# Designing a minibinder for a PE domain-containing protein

The target is a PE domain-containing protein from Actinomycetota.

Target sequence: MADLTVSPESLRAAGRQFGQLADRLNTEWTSFASQVQAMGDIFGDDMVGGLIGASHEGAMEVAGQSYQSVIRAYGSYADGLSAMADRYDETEQGHVDTFSKIYP

Starting binder: SEDIKLFKKKSEYYKDKFEDFKEDPDVSNEDKLEVLMEFAEDNLEFAKLAKKKLEEDDDDDDDIEDTEKIINFYEGLKKIIKKLLQ

Co-folded model of the target and the binder:
């Protein structure tokens, strides 16, 4: 285990974990946003009024921006780790052959 | 009432705050989420007081149902915010 702290497999596993986190967050946001849409226009008429309704709409936009930002970051981490694993595959075959001759 | 006036002032503050967040790329997600949590908590407190008042006055069932939907929205918003703040 200690000798494989940086390996293509470990990089791809970390990349998959970030991809799964991004997918989970996207699902959670989409589900919440759908629930809010299903409530209809209850904020504009009664206790929330026009100004109160505007603050609610702003909150939804900012919350969406925050979720989108984290989703993008996790997706970028996943892509970067996959690319790094690919570069290690291209180089590791040569290094593995060298290490096998030195450290059998 | 005075409670409604205070709540309208808070709502304008949050509306302006969220408009600033949408236009300012330097505001961190953590800062946005903290203000969103304060927003959700303030609105949840107000909605619960409004529901209690409507129930005490034996008011229209439709108004009580609308208030319950508002409570559910802010409880859901808190859950969404907490997911990212962990």
């Amino acid at each position: 285990m200690a000798d494989l702290t940086v390996s293509p497999e470990s990089l791809r596993a970390a990349g998959r974990q970030f991809g799964q986190l991004a997918d989970r967050l996207n699902t959670e946001w989409t589900s919440f946003a759908s629930q809010v849409q299903a409530m209809g226009d209850i904020f504009g008429d009664d206790m929330v009024g026009g100004l109160i309704g505007a603050s609610h709409e702003g909150a939804m936009e900012v919350a969406g921006q925050s979720y989108q930002s984290v989703i993008r970051a996790y997706g970028s981490y996943a892509d970067g780790l996959s690319a790094m694993a690919d570069r290690y595959d291209e180089t590791e075959q040569g290094h593995v052959d060298t290490f096998s001759k030195i450290y059998p | 009432s005075e409670d409604i006036k205070l709540f309208k002032k808070k709502s304008e503050y949050y509306k302006d705050k969220f408009e600033d967040f949408k236009e300012d790329p330097d505001v961190s997600n953590e800062d946005k989420l903290e203000v969103l949590m304060e927003f959700a908590e303030d609105n949840l407190e107000f909605a619960k007081l409004a529901k209690k008042k409507l129930e005490e006055d034996d008011d229209d069932d439709d108004d009580i149902e609308d208030t319950e939907k508002i409570i559910n929205f802010y409880e859901g918003l808190k859950k969404i915010i907490k997911k990212l703040l962990q």

All structures and binding effects described here are computed, and none has been measured.

## Variant 1

Problem: Binder K15 lies against target A54 and S55, A50 has no steady partner, and L77 meets target F32. What do K15Q, A50L and L77H do?

Solution: They are predicted to diminish binding sharply, leaving no reliable bound structure. Polar histidine may suit target F32 poorly, though its effect is not isolated.

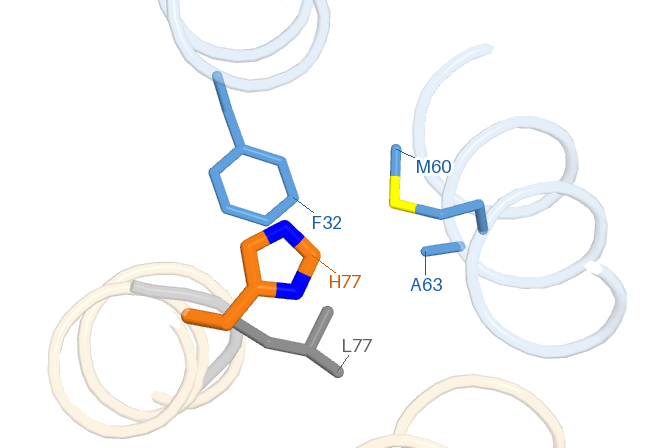
L77H overlaid on the parent pose, with the old side chain gray, the new one orange, and target F32, M60 and A63 blue. These views use one predicted model apiece and draw its polar contacts as dashes; the discussion ignores those that don't recur across predictions.

## Variant 2

Problem: Binder L36 touches target A59, V62 and A63, while F39 covers target S55 and A59. How do L36Q and F39D fare?

Solution: The predicted loss is large, and the binder's placement becomes uncertain. Burying an amide and a charge against this mostly nonpolar patch is probably costly.

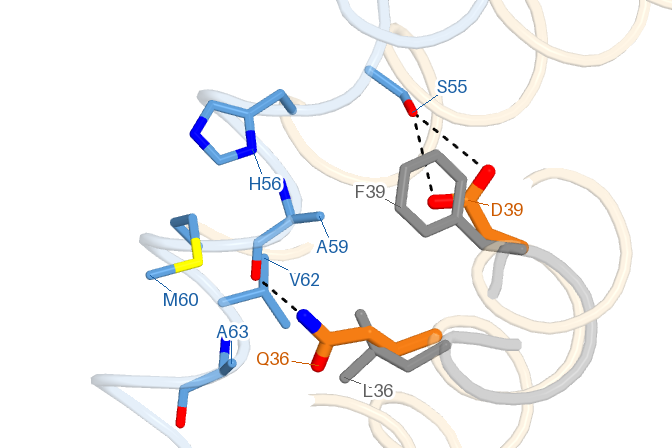
L36Q and F39D with target S55, A59, V62 and A63.

## Variant 3

Problem: Binder F21 rests on target V62, and F39 on target S55 and A59. What follows from F21L and F39A?

Solution: The variant badly underperforms in silico, with no dependable pose. Both replacements are nonpolar but smaller, suggesting that bulk or ring shape matters at one or both sites.

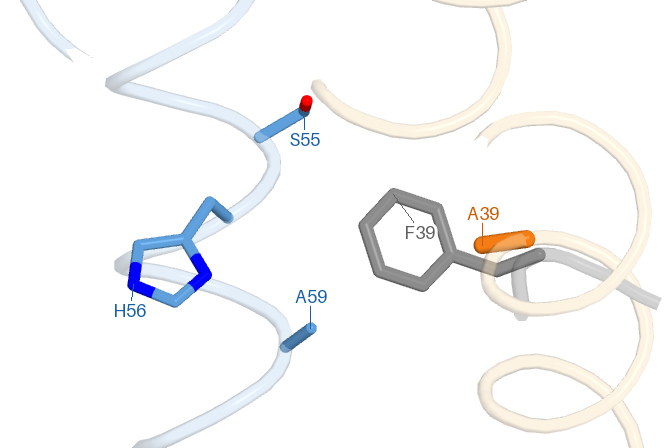
F39A overlaid on the parent pose, near target S55, H56 and A59.

## Variant 4

Problem: Binder K8 grazes target L51, and S11 just reaches target I52 and S55. What happens with K8R and S11Q?

Solution: The pair is predicted to boost binding and enters the parent sequence. R8 settles against target L51, and Q11 hydrogen-bonds to target S55. The longer side chains plausibly close small gaps.

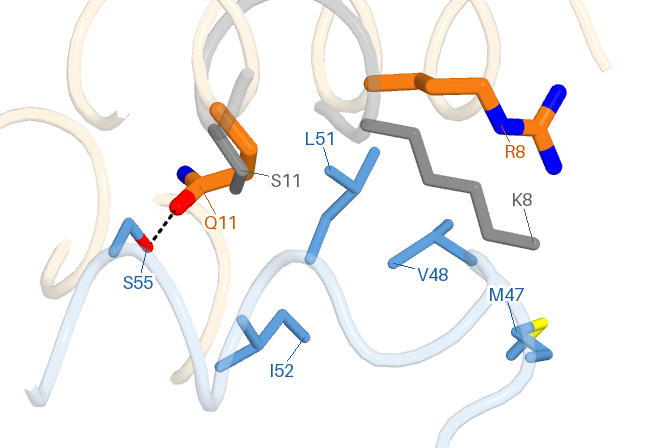
K8R and S11Q with target L51, I52 and S55.

## Variant 5

Problem: Binder F21 contacts target V62, and L77 target F32. N29 touches target S66 and hydrogen-bonds to target S69. What about F21Q, N29R and L77G?

Solution: They are predicted to be strongly deleterious, and no convincing complex forms. Two hydrophobic side chains disappear, and glycine may also destabilize the binder's third helix.

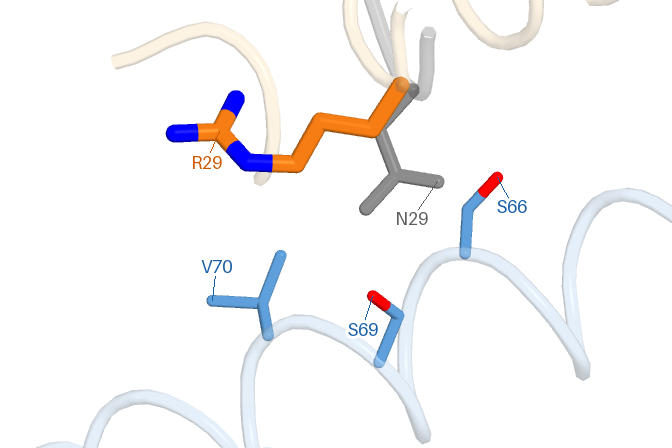
N29R overlaid on the parent pose, near target S66, S69 and V70.

## Variant 6

Problem: Binder L36 sits on target A59, V62 and A63, while G76 skims target F32. What do L36N and G76R bring?

Solution: The result is a predicted loss. R76 contacts target F32 and hydrogen-bonds to target Q35. N36 bonds to the backbone of target A59 but leaves V62 and A63, and that lost packing may outweigh the new bonds.

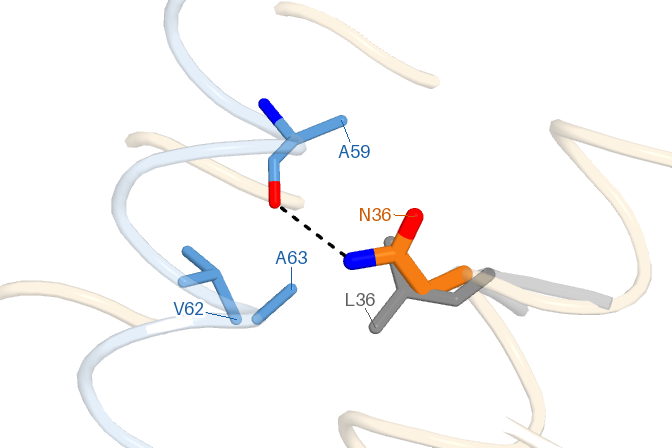
L36N with target A59, V62 and A63.

## Variant 7

Problem: Binder G76 hardly reaches target F32, whereas L84 touches target L25, S66, Y67 and V70. How do G76L and L84A perform?

Solution: This variant outperforms in silico and becomes the parent sequence. L76 lies against target F32 and Q35, while A84 retains only target Y67. Leucine's added packing and greater helix propensity than glycine may more than offset the trimming at 84.

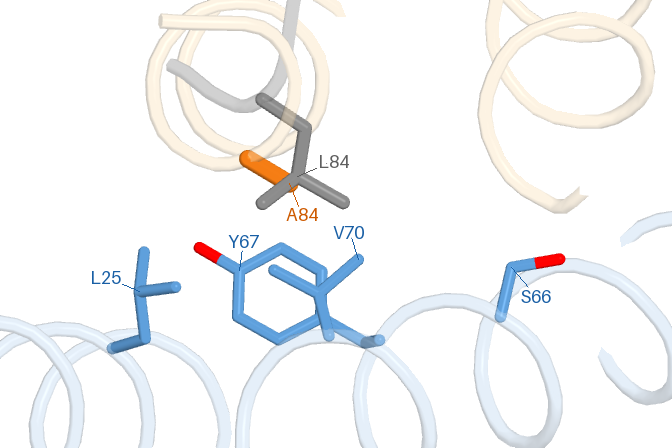
L84A with target L25, S66, Y67 and V70.

## Variant 8

Problem: Binder R8 now brushes target L51, K15 meets target A54 and S55, and A84 meets target Y67. What comes of R8E, K15E and A84P?

Solution: The set is predicted to be neutral and is not kept. The glutamates touch the same partners, and P84 adds target L25 and V70. Those partners are uncharged, which may explain why charge reversal is tolerated.

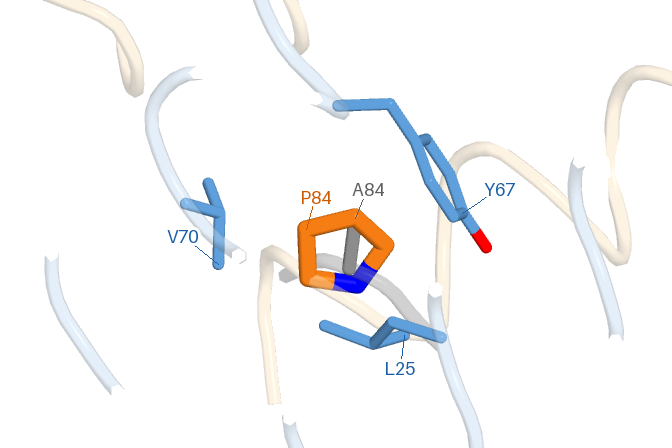
A84P with target L25, Y67 and V70.

## Variant 9

Problem: Binder D66 grazes target D46, and I81 lacks a steady partner. I80 touches target W29, F32 and Y67, with a backbone hydrogen bond to the last. What do D66N, I80A and I81L change?

Solution: They are predicted to be beneficial and join the parent sequence. N66 hydrogen-bonds to target D46 and the backbone of target I42. A80 gives up only target W29, and L81 brushes target Y67. Replacing an acid near another acid with a hydrogen-bond donor is a plausible, but not isolated, cause.

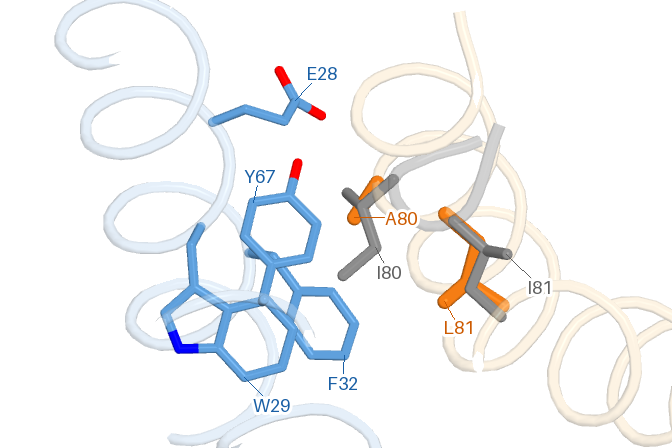
I80A and I81L with target W29, F32 and Y67.

## Variant 10

Problem: Binder L36 meets target A59, V62 and A63, and L77 meets target F32. Do L36V and L77F make a difference?

Solution: Predicted binding is about the same, so the parent sequence stays. V36 loses target A59, while F77 adds target W29, M60 and A63. The two hydrophobic changes may offset each other.

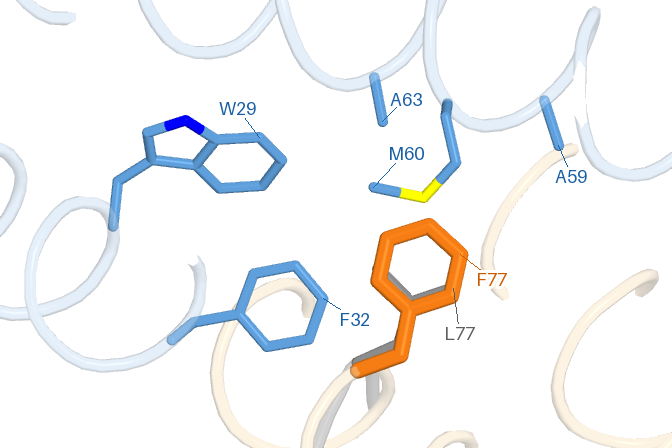
L77F with target W29, F32, M60 and A63.

## Variant 11

Problem: Binder F18 covers target G58, A59 and V62, A47 skims target V48, and L76 contacts target F32 and Q35. How do F18A, A47G and L76H fare?

Solution: A large predicted loss follows, with no well-defined complex. Removing the ring probably uncovers the shallow surface around target G58, and glycine may weaken the binder's second helix.

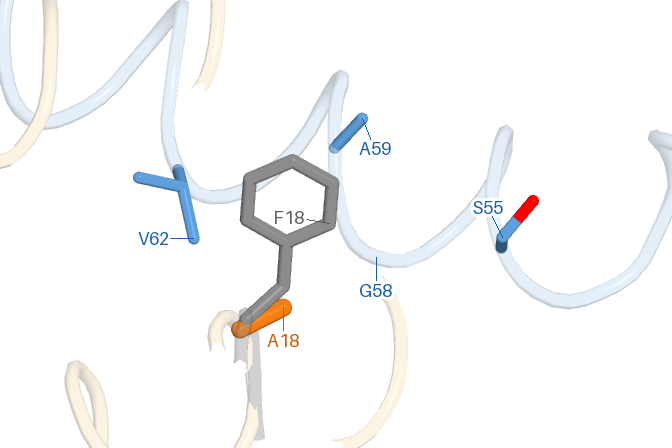
F18A overlaid on the parent pose, near target G58, A59 and V62.

## Variant 12

Problem: Binder K15 touches target A54 and S55, K79 touches target E28, and L81 grazes target Y67. What happens with K15L, K79Y and L81S?

Solution: They are predicted to diminish binding greatly, and the binder cannot be reliably placed. The contacts offer no clear explanation, though serine might loosen the binder's own core.

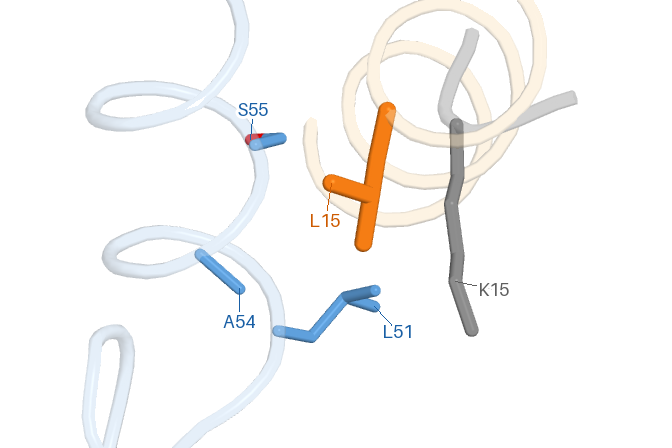
K15L with target L51, A54 and S55.

## Variant 13

Problem: Binder F21 leans on target V62, and Y74 on target F43 and I52. What is the effect of F21T and Y74D?

Solution: In silico, the variant severely underperforms and finds no trustworthy pose. Losing two rings and placing a charge beside hydrophobic residues are likely reasons.

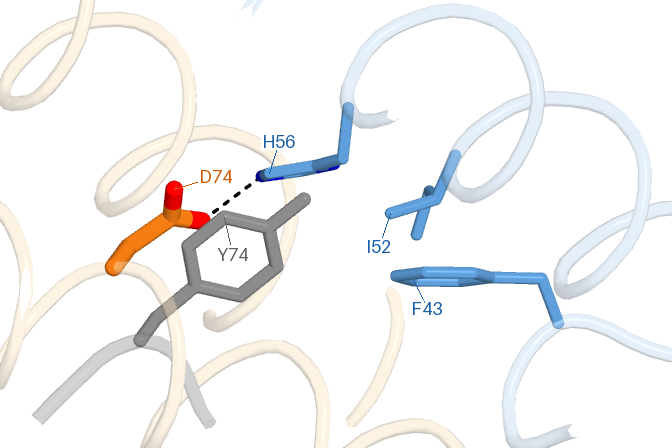
Y74D with target F43, I52 and H56.

## Variant 14

Problem: Binder D63 just reaches target D46, L76 contacts target F32 and Q35, and K83 meets target E28. What do D63E, L76E and K83R do?

Solution: They are predicted to be deleterious. R83 forms a salt bridge with target E28, but E63 presses near target D46, and E76 keeps only target F32. Like-charge repulsion and an acid against a nonpolar ring probably outweigh the bridge.

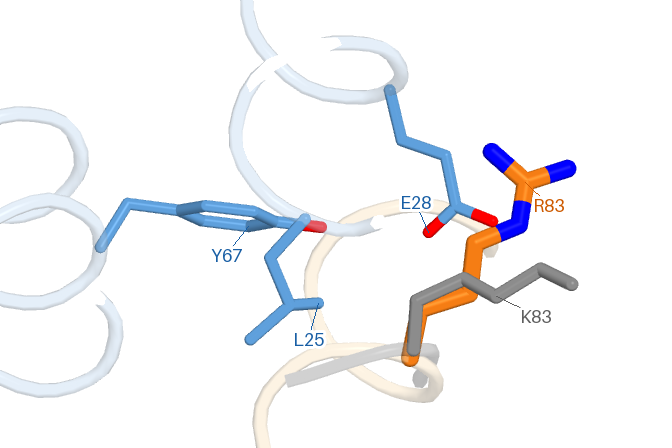
K83R with target L25, E28 and Y67.

## Variant 15

Problem: Binder F7 rests on target L51 and I52, and L77 on target F32. How do F7I and L77V compare?

Solution: The predicted loss is steep, with no credible docking. These smaller, beta-branched residues may fill the space poorly and suit helices less well.

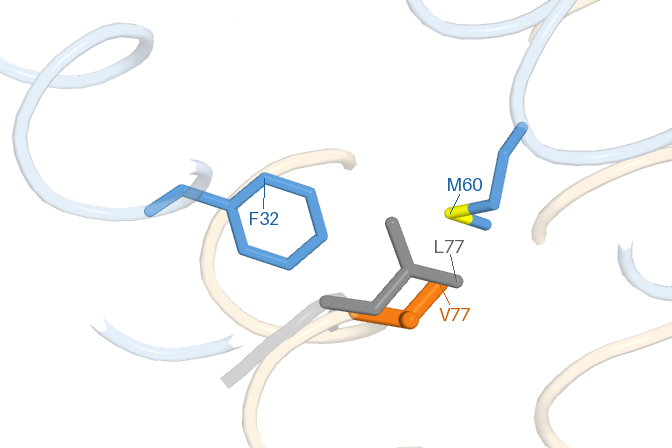
L77V with target F32 and M60.

## Variant 16

Problem: Binder N72 contacts target M39, and K83 target E28. What results from N72V and K83I?

Solution: The pair is predicted to be neutral and is not carried forward. Both contacts persist, and I83 adds target R24 and L25. A positive charge at 83 therefore seems dispensable.

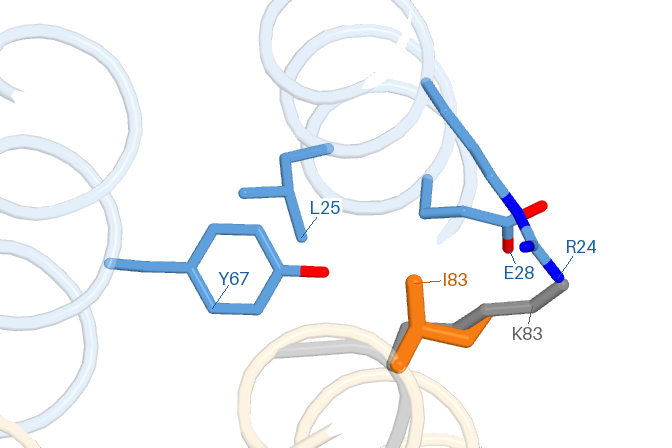
K83I with target R24, L25 and E28.

## Variant 17

Problem: Binder L36 fits against target A59, V62 and A63, and K79 against target E28. What about L36K and K79R?

Solution: They are predicted to be highly deleterious, leaving the bound arrangement unresolved. Since arginine preserves the charge at 79, lysine on the nonpolar patch is the likelier cause.

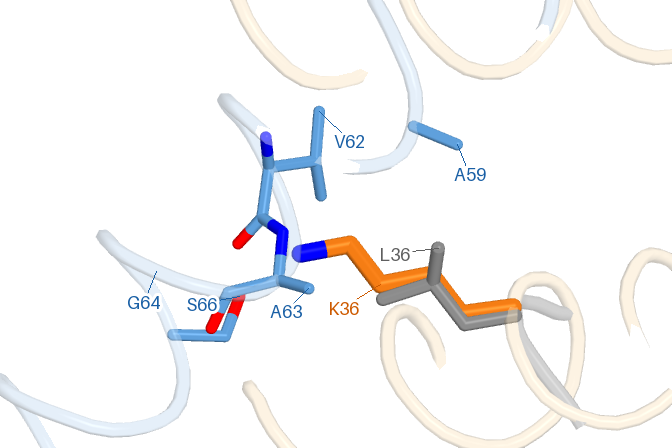
L36K overlaid on the parent pose, near target A59, V62 and A63.

## Variant 18

Problem: Binder F18 covers target G58, A59 and V62, N66 hydrogen-bonds to target I42 and D46, and A84 touches target Y67. How do F18Y, N66Y and A84M perform?

Solution: The variant underperforms in silico by a wide margin. Y18 keeps the same partners, and M84 adds target S66 and V70. However, Y66 loses both hydrogen bonds, and binder I70 leaves target I42 and F43, suggesting a weakened hold on that loop.

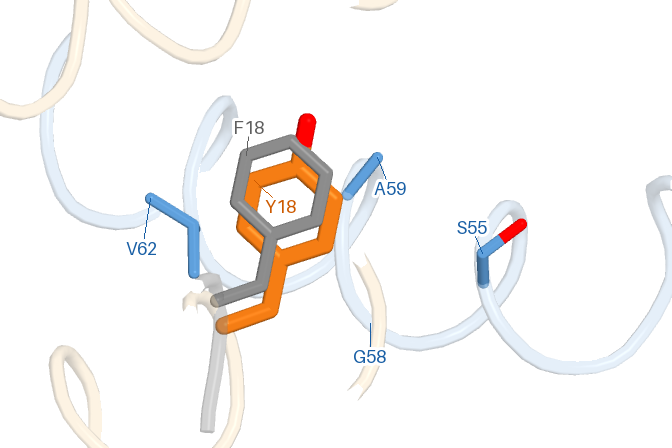
F18Y with target G58, A59 and V62.

## Variant 19

Problem: Binder Q11 touches target I52 and hydrogen-bonds to target S55, while F39 covers target S55 and A59. What follows from Q11Y and F39I?

Solution: They bring a large predicted loss and no reliable complex. Tyrosine may disrupt the hydrogen bond, and isoleucine may substitute poorly for a flat ring.

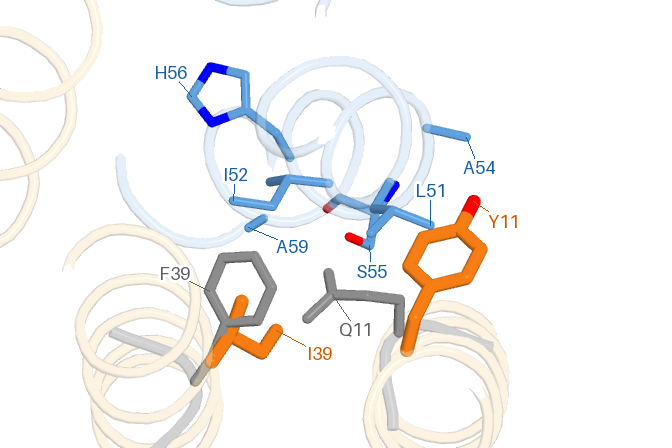
Q11Y and F39I overlaid on the parent pose, near target I52, S55 and A59.

## What this target wants

The best design carries K8R, S11Q, D66N, G76L, I80A, I81L and L84A, and far outperforms the start in silico.

Final binder: SEDIKLFRKKQEYYKDKFEDFKEDPDVSNEDKLEVLMEFAEDNLEFAKLAKKKLEEDDDDDDDIENTEKIINFYELLKKALKKALQ

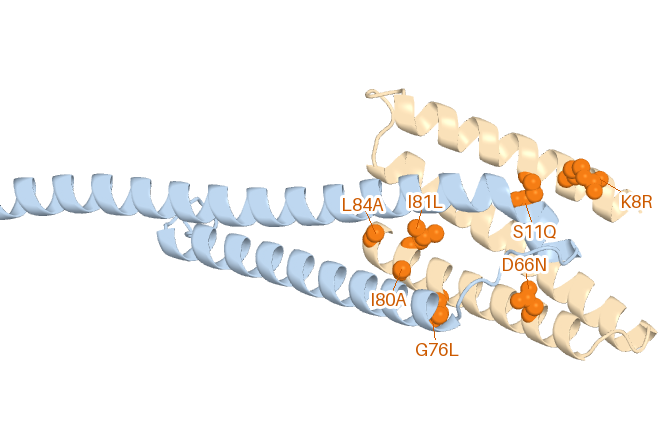
The final complex, with the target pale blue, the binder pale orange and substituted side chains as orange spheres.

The predictions favor a broad hydrophobic face, although grouped substitutions make each position's role an inference. Binder F18, F21, F39 and a nonpolar residue at 36 cover the target helix from S55 to A63. Binder F7 covers target L51 and I52, and Y74 meets target F43 and I52. Around target F32, the favored binder residues are leucine at 76 and leucine or phenylalanine at 77, beside the extensively packed but never varied F73. Alanine appears sufficient at 80 and 84.

The favored polar contacts come from neutral amides: binder Q11 with target S55, and N66 with target I42 and D46. Charge seems less important at binder positions 8, 15 and 83. The predictions argue against shrinking the aromatic residues, putting polar groups on the hydrophobic face, introducing glycine into helices, and bringing acids near target D46.